The binder covers a mixed surface of the tail assembly chaperone, in which a leucine-rich helix lies beside a stretch of helix and loop rich in acidic side chains.

The target sequence is: MATINVYKTITGSLVFVVGELREDAPIVGVSLREGATEADAIAEIRQNIENLGGLFFLLQGGSLNLAKLQEHEPVLVTSFEAEDVDASDFEASRADEEEAGE

The starting design, a helical minibinder of 93 residues, is: SYLERVFRTLEELLRAVVRGRAKRKEAIRKIARIVYRLYRRFSGEELEDALEVVKSVAIVIVGTFRNGGKADLEAVRRVMRRLKRAKAIAARQ

A model of the two together, with the target as the first chain:
Amino acid sequence: MATINVYKTITGSLVFVVGELREDAPIVGVSLREGATEADAIAEIRQNIENLGGLFFLLQGGSLNLAKLQEHEPVLVTSFEAEDVDASDFEASRADEEEAGE
Amino acid sequence: SYLERVFRTLEELLRAVVRGRAKRKEAIRKIARIVYRLYRRFSGEELEDALEVVKSVAIVIVGTFRNGGKADLEAVRRVMRRLKRAKAIAARQ
């Protein structure tokens, strides 16, 4: 279980952060589509997290560049708990990424 | 091809989960390794297409664990067909 903290930037984008704002925290950034509300976008992302757990952040997201996010003056707008997100979901061996002979 | 081998690994994992022979943390870790390998090897549309296949299978795997290890066999059959098609396409590369 992990807390998902949702930030809104001055450009109107939403950033879903696993845990505290820190360098390399798992995130997903979302721009609001025309006609979509902030509440609808949050509900959609919560559903994706429910369906995929922490893999949602691996498949759709990236790692937080803290300085870059802070340039956009993020404001926390809500938080929720995600039962199927676990810190171990983001641990991958660096050795698995460096295949010999390729 | 490399991509065909990746999809074969994913198929084997799905089978292990359905048969009750994989633990949640183990399955998640294996999927994460697949995703990182795809990120390192592929880009653009090819990467996006591959990740959509992984995503569809991951939904079934996570859903199986959420359902006490009891797989939705209809969903499994659907993603197995998708995997077979993806492997066939990858084999031509």

All structures and outcomes described here are computed predictions, and none has been tested experimentally. The binder's second and third helices meet target Leu52, Leu55, Leu58 and Leu59, while basic residues on the second reach target Asp86, Asp96 and Glu99. Each candidate is compared with the working design, the best so far, and its replacements are carried forward only where stated. Residues belong to the binder unless marked as the target's.

According to the model, Y36G probably enhances recognition of the target. Tyr36, on the second helix, rests against target Leu58 and Glu97, whereas glycine only grazes target Ser93. A few contacts elsewhere lapse, but Arg40 gains a hydrogen bond to the backbone of that serine, suggesting that removing the ring lets the chains approach more closely. Gly36 is carried forward.

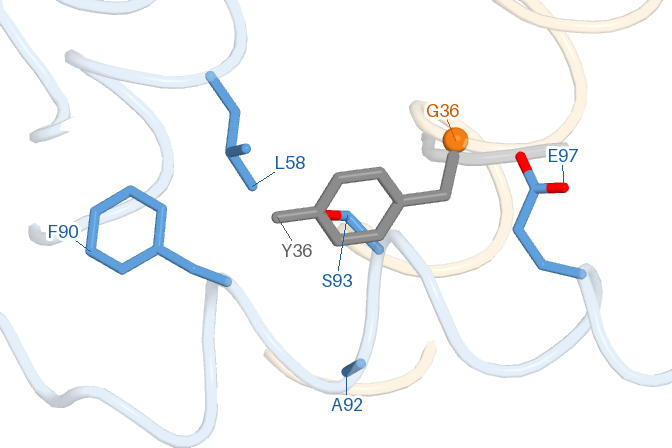
Y36G is shown near target Leu58, Ser93 and Glu97, with the old side chain gray, the new orange and target residues blue. Each close-up shows one of several predicted models, with close polar atoms joined by dashes; the text follows the consensus of the predictions, so the two can differ.

The model indicates that K25R leaves the interface about as strong as before. On the second helix, the lysine's salt bridge to target Asp86 gives way to a glancing contact with target Ser88, so that bridge appears dispensable.

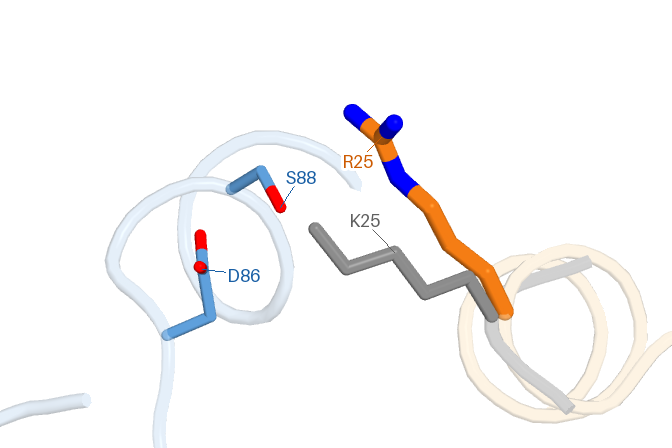
K25R is shown with target Asp86 and Ser88.

The A32S candidate is expected to lose affinity. Serine preserves this second-helix position's contact with target Ser93 and adds a hydrogen bond to the backbone of target Asp89. The contacts do not explain the loss, although partly burying a hydroxyl may carry a cost.

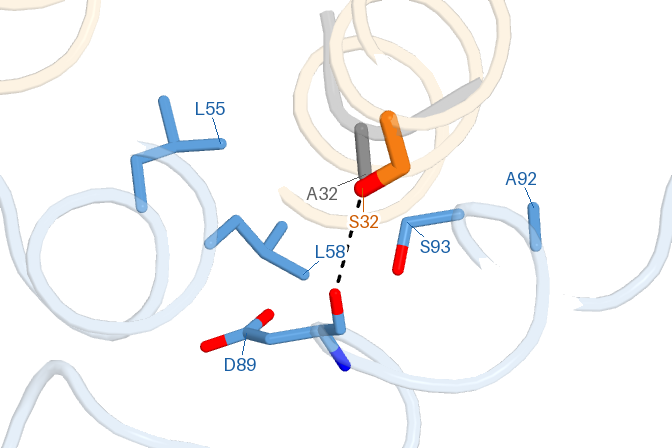
A32S is shown with target Asp89 and Ser93.

With R40Y, the predicted interface is likely worse than that of the working design. Arg40 bonds to the backbone of target Ser93 and lies along target Asp96 and Glu97, while tyrosine merely brushes the glutamate. A flexible, positive side chain seems better suited to this acidic stretch.

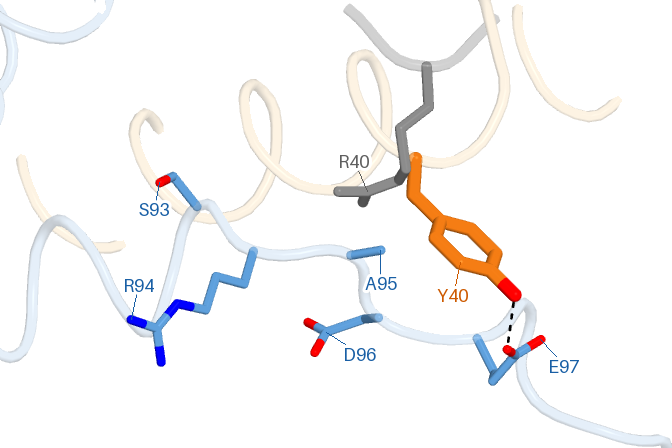
R40Y is shown with target Ser93, Asp96 and Glu97.

K55R probably leaves modelled recognition intact. Either side chain reaches from the third helix to target Leu59, consistent with both offering a long aliphatic stem.

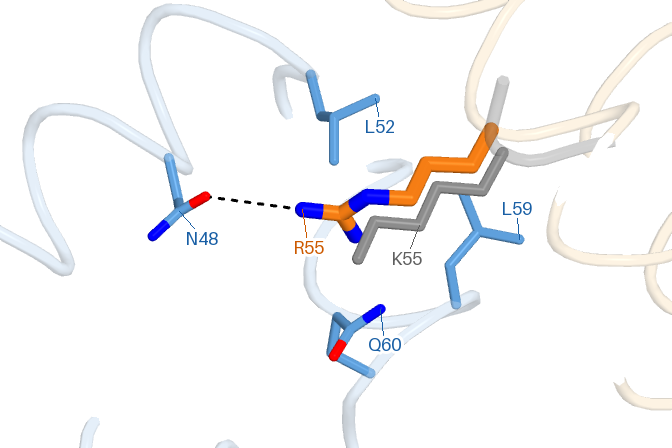
K55R is shown with target Leu52 and Leu59.

Together, K25R, I59Y, A75L and K84R strengthen the computed interface. Arg25 trades the bridge to target Asp86 for a hydrogen bond to target Ser88. On the third helix, Tyr59 meets target Asn51 where isoleucine met target Leu52, which Lys55 now covers. Positions 75 and 84, on the fourth helix, make no lasting contact before or after. All four replacements are retained, though none can be credited individually.

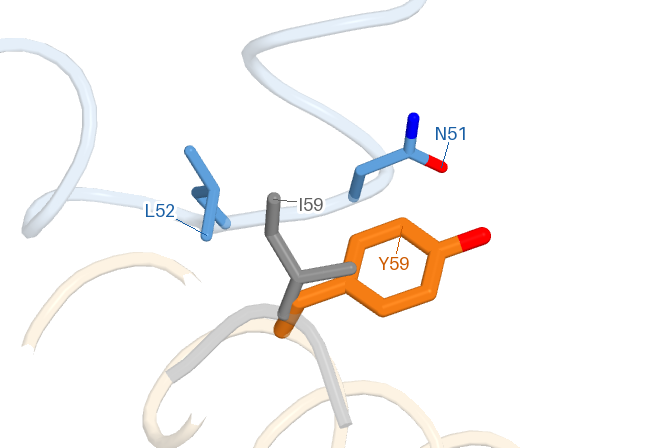
I59Y is shown with target Asn51 and Leu52.

The candidate bearing R5V, A32R, R33K and V62A is predicted to roughly keep the affinity of the working design. In a shifted pose, Arg32 and Lys33 form salt bridges with target Asp96 and Glu99, respectively. Meanwhile position 5, on the first helix, loses its bridge to target Glu102, and position 62 keeps target Leu52 but releases target Asn51. These gains and losses may cancel.

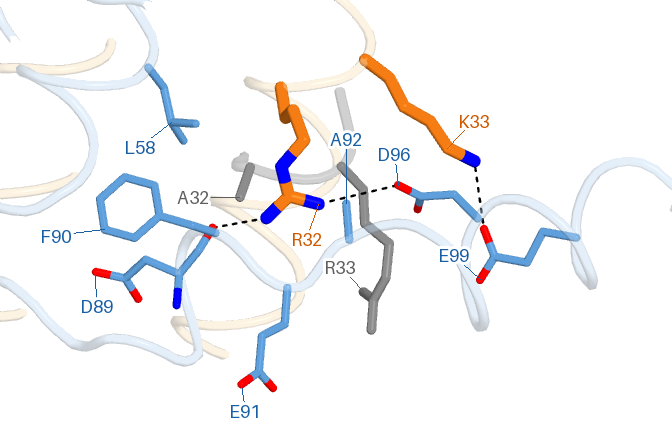
A32R and R33K are shown with target Leu58, Asp89, Asp96 and Glu99.

For R5E, A32G, R37Y and R41K combined, the modelled interface is far worse. The bridge from Arg5 to target Glu102 disappears, as do the faint contacts of Arg37 and Arg41 with target glutamates, and position 32 no longer rests on target Ser93. Reduced positive charge and a helix-loosening glycine could both contribute, but their effects cannot be separated.

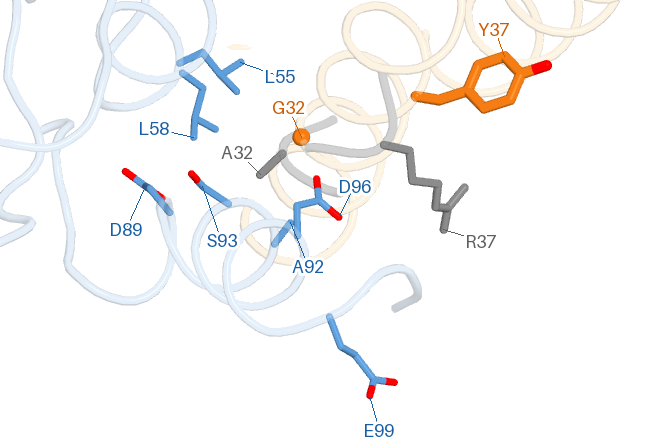
A32G and R37Y are shown with target Leu58, Ser93 and Glu99.

In the model, V35M, R37I, A58Y and V62S together severely impair recognition. Val35 and Val62 ordinarily sit against the target's leucine-rich helix, with Ala58 just touching it and Arg37 near the acidic stretch. The candidate cannot be placed reliably, so its contacts are unknown; crowding of the leucines and loss of nonpolar contact are plausible causes.

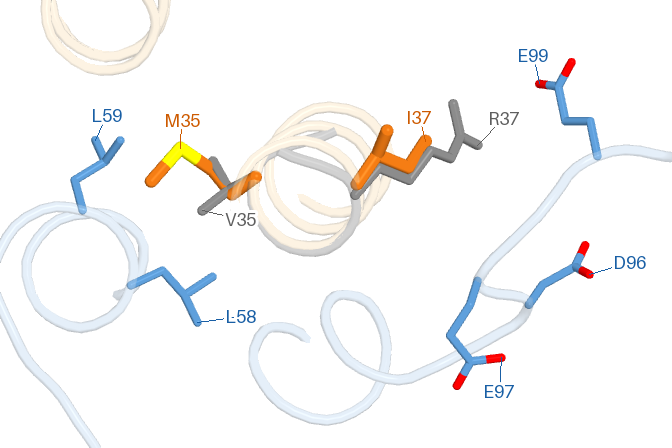
V35M and R37I are overlaid on the earlier pose, near target Leu58, Leu59 and Glu99.

R25Q leaves the strength of the computed interface essentially unchanged. Glutamine gives up the hydrogen bond to target Ser88 and finds no stable partner, while Arg37 gains a possibly compensating bridge to target Asp96.

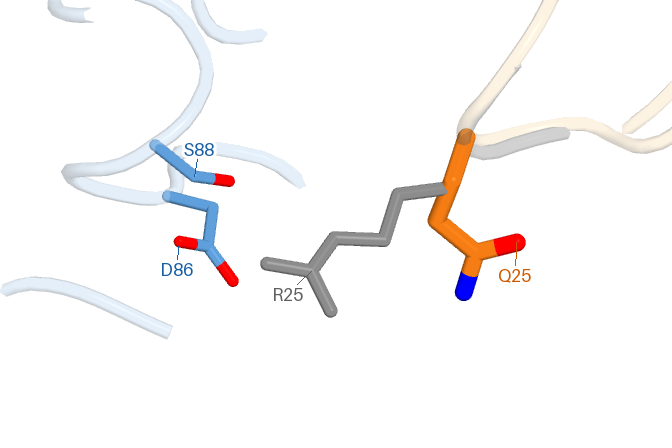
R25Q is shown with target Asp86 and Ser88.

The Y39R candidate is predicted to gain affinity. Both tyrosine and arginine, late in the second helix, hydrogen-bond to the backbone of target Leu58 and Leu59, and some contacts elsewhere are lost, so the contacts alone do not explain the gain. A positive group may better suit the carbonyls at the end of this target helix. Arg39 joins the working design.

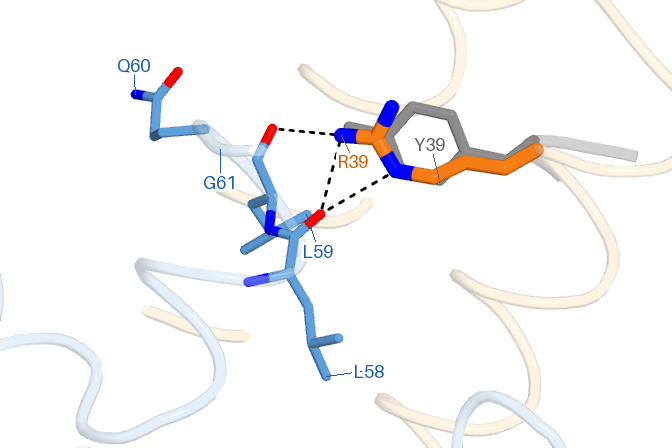
Y39R is shown with target Leu58 and Leu59.

With R25K, predicted binding is likely weaker. Lysine restores the bridge to target Asp86 where arginine now has no regular partner, but Lys55, Tyr59 and Arg66 lose packing against target Leu52, Asn51 and Glu50. Since the opposite exchange is neutral in an earlier background, the effect seems to depend on the surrounding interface.

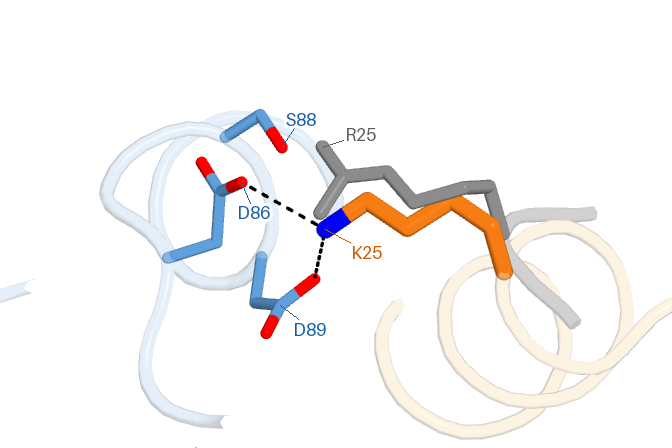
R25K is shown with target Asp86, Ser88 and Asp89.

Y2F probably impairs recognition in the model. Neither ring at this first-helix position holds a contact with the target. Lys55 loses target Leu52 while Arg25 gains a bridge to target Asp89, leaving the cause unclear.

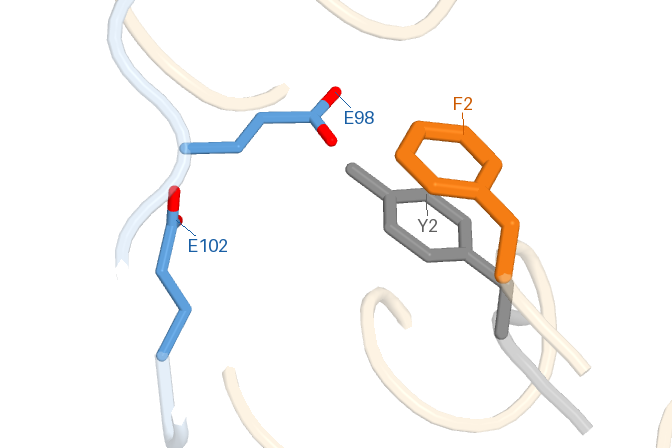
Y2F is shown with target Glu98 and Glu102.

The model indicates that R66F greatly weakens the interface. Arg66, on the third helix, forms a salt bridge with target Glu50, whereas phenylalanine settles on target Asn51 and Leu52. The binder shifts and Val35 parts from target Leu58 and Leu59, suggesting that the charge pair helps hold the helices in register.

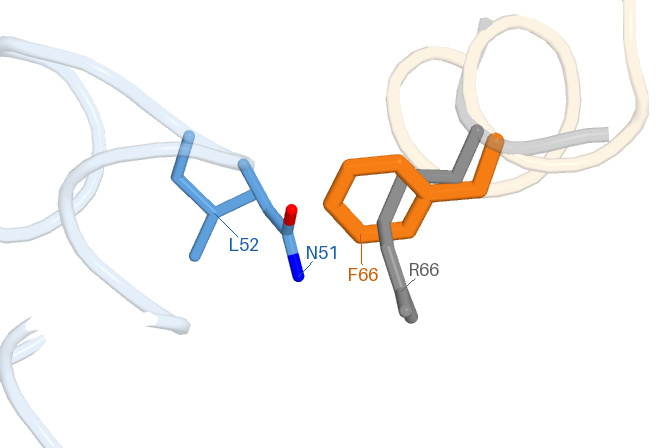
R66F is shown near target Asn51 and Leu52, with the old binder overlaid on the new pose.

The candidate combining R25M, I31R, R40D and Y59F is expected to lose much of its affinity. No dependable placement emerges, so only the old contacts offer clues. I31R puts a charge where isoleucine covers target Leu55, and R40D puts an acid where arginine pairs with target Glu97. Either could be damaging, though the changes at unpartnered Arg25 and at Tyr59, beside target Asn51 and Leu52, may also contribute.

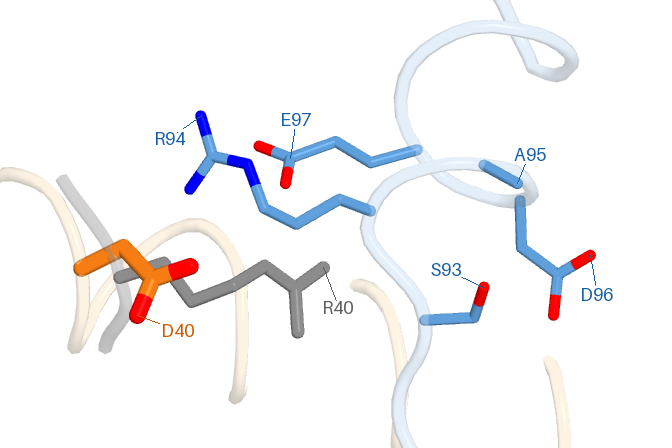
R40D is shown with target Ser93, Asp96 and Glu97.

For G36Y, the computed interface is likely poorer than that of the working design. The restored ring lies against target Leu58 and Ser93, but Ala32 and Arg40 lose their contacts with that serine, and Arg29 leaves target Ala92. This supports the inference that bulk here obstructs its neighbours.

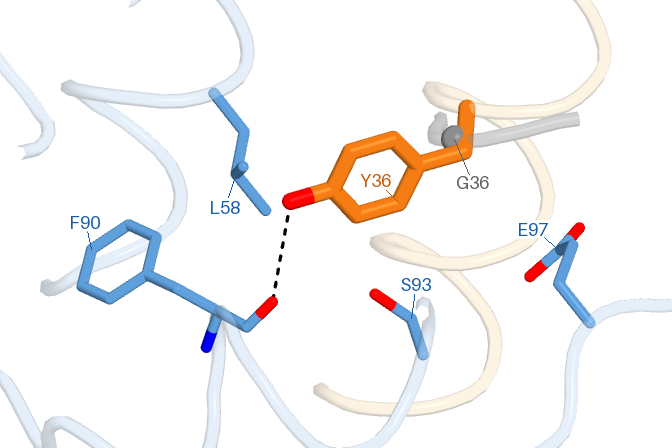
G36Y is shown with target Leu58 and Ser93.

R33I probably preserves predicted recognition. Arginine only skims target Ala92, Ser93 and Ala95, while isoleucine settles on the first of these as Arg29 lets go of it. Charge at position 33 appears unnecessary in this setting.

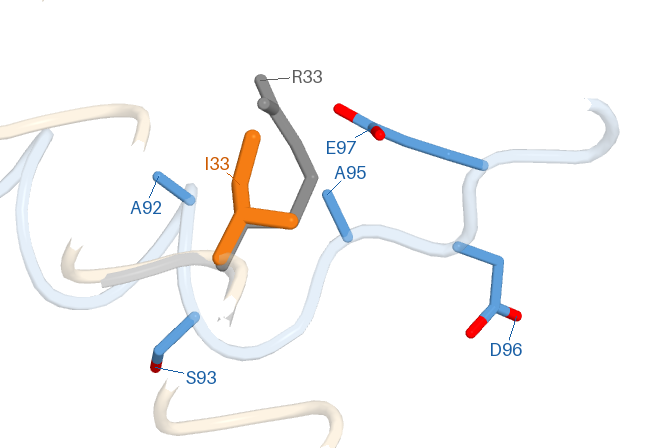
R33I is shown with target Ala92, Ser93 and Ala95.

Y2E, I28Y, E45P and I61V jointly strengthen the modelled interface. On the second helix, Ile28 contacts target Leu55, whereas Tyr28 lies against target Asp84 and hydrogen-bonds to it. Arg25 also gains a bridge to target Asp89. The other replaced positions make no persistent contact, but indirect effects cannot be excluded, and all four replacements are kept.

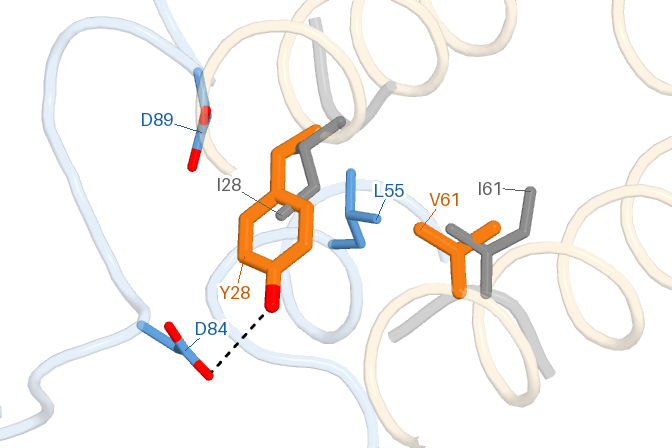
I28Y and I61V are shown with target Leu55, Asp84 and Asp89.

The Y28E candidate is predicted to lose affinity. Glutamate forfeits the tyrosine's contacts with target Asp84 and sits close to target Asp89, where like charges presumably repel.

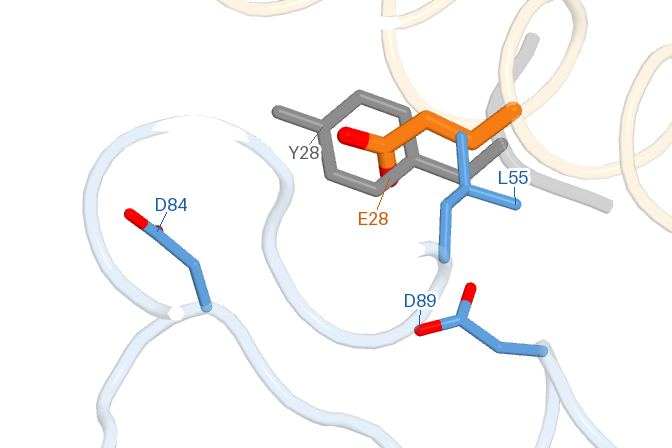
Y28E is shown with target Asp84 and Asp89.

The best design overall therefore carries Y2E, K25R, I28Y, Y36G, Y39R, E45P, I59Y, I61V, A75L and K84R. Its interface is confidently modelled and is predicted to be far better than that of the starting design.

Its sequence is: SELERVFRTLEELLRAVVRGRAKRREAYRKIARIVGRLRRRFSGPELEDALEVVKSVAYVVVGTFRNGGKADLELVRRVMRRLRRAKAIAARQ

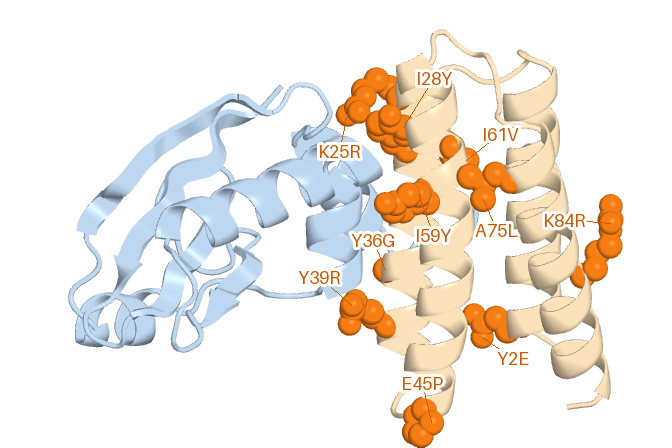
The final complex is shown with the target pale blue, the binder pale orange and side chains that differ from the start as orange spheres.

The predictions favor a binder that covers the target's leucines with nonpolar surface, supplied here by Ile31, Val35, Val54, Val62, the ring of Tyr59 and the stem of Lys55. Around this patch they favor positive charges and hydrogen-bond donors: Arg39 at the backbone of target Leu58 and Leu59, Arg40 at that of target Ser93 and Ala95, and Arg66 opposite target Glu50. Arg24, Arg25 and Tyr28 gather around target Asp84, although position 25 tolerates glutamine in an earlier background. Position 36 fares better as glycine than as tyrosine in both directions of exchange.

The same predictions disfavor aromatic replacements for Arg40 or Arg66, an acid at position 28 and serine at position 32. Less certainly, because the evidence comes from combined replacements, they also argue against adding bulk or charge over the target's leucines and against removing basic residues that face its acidic stretch.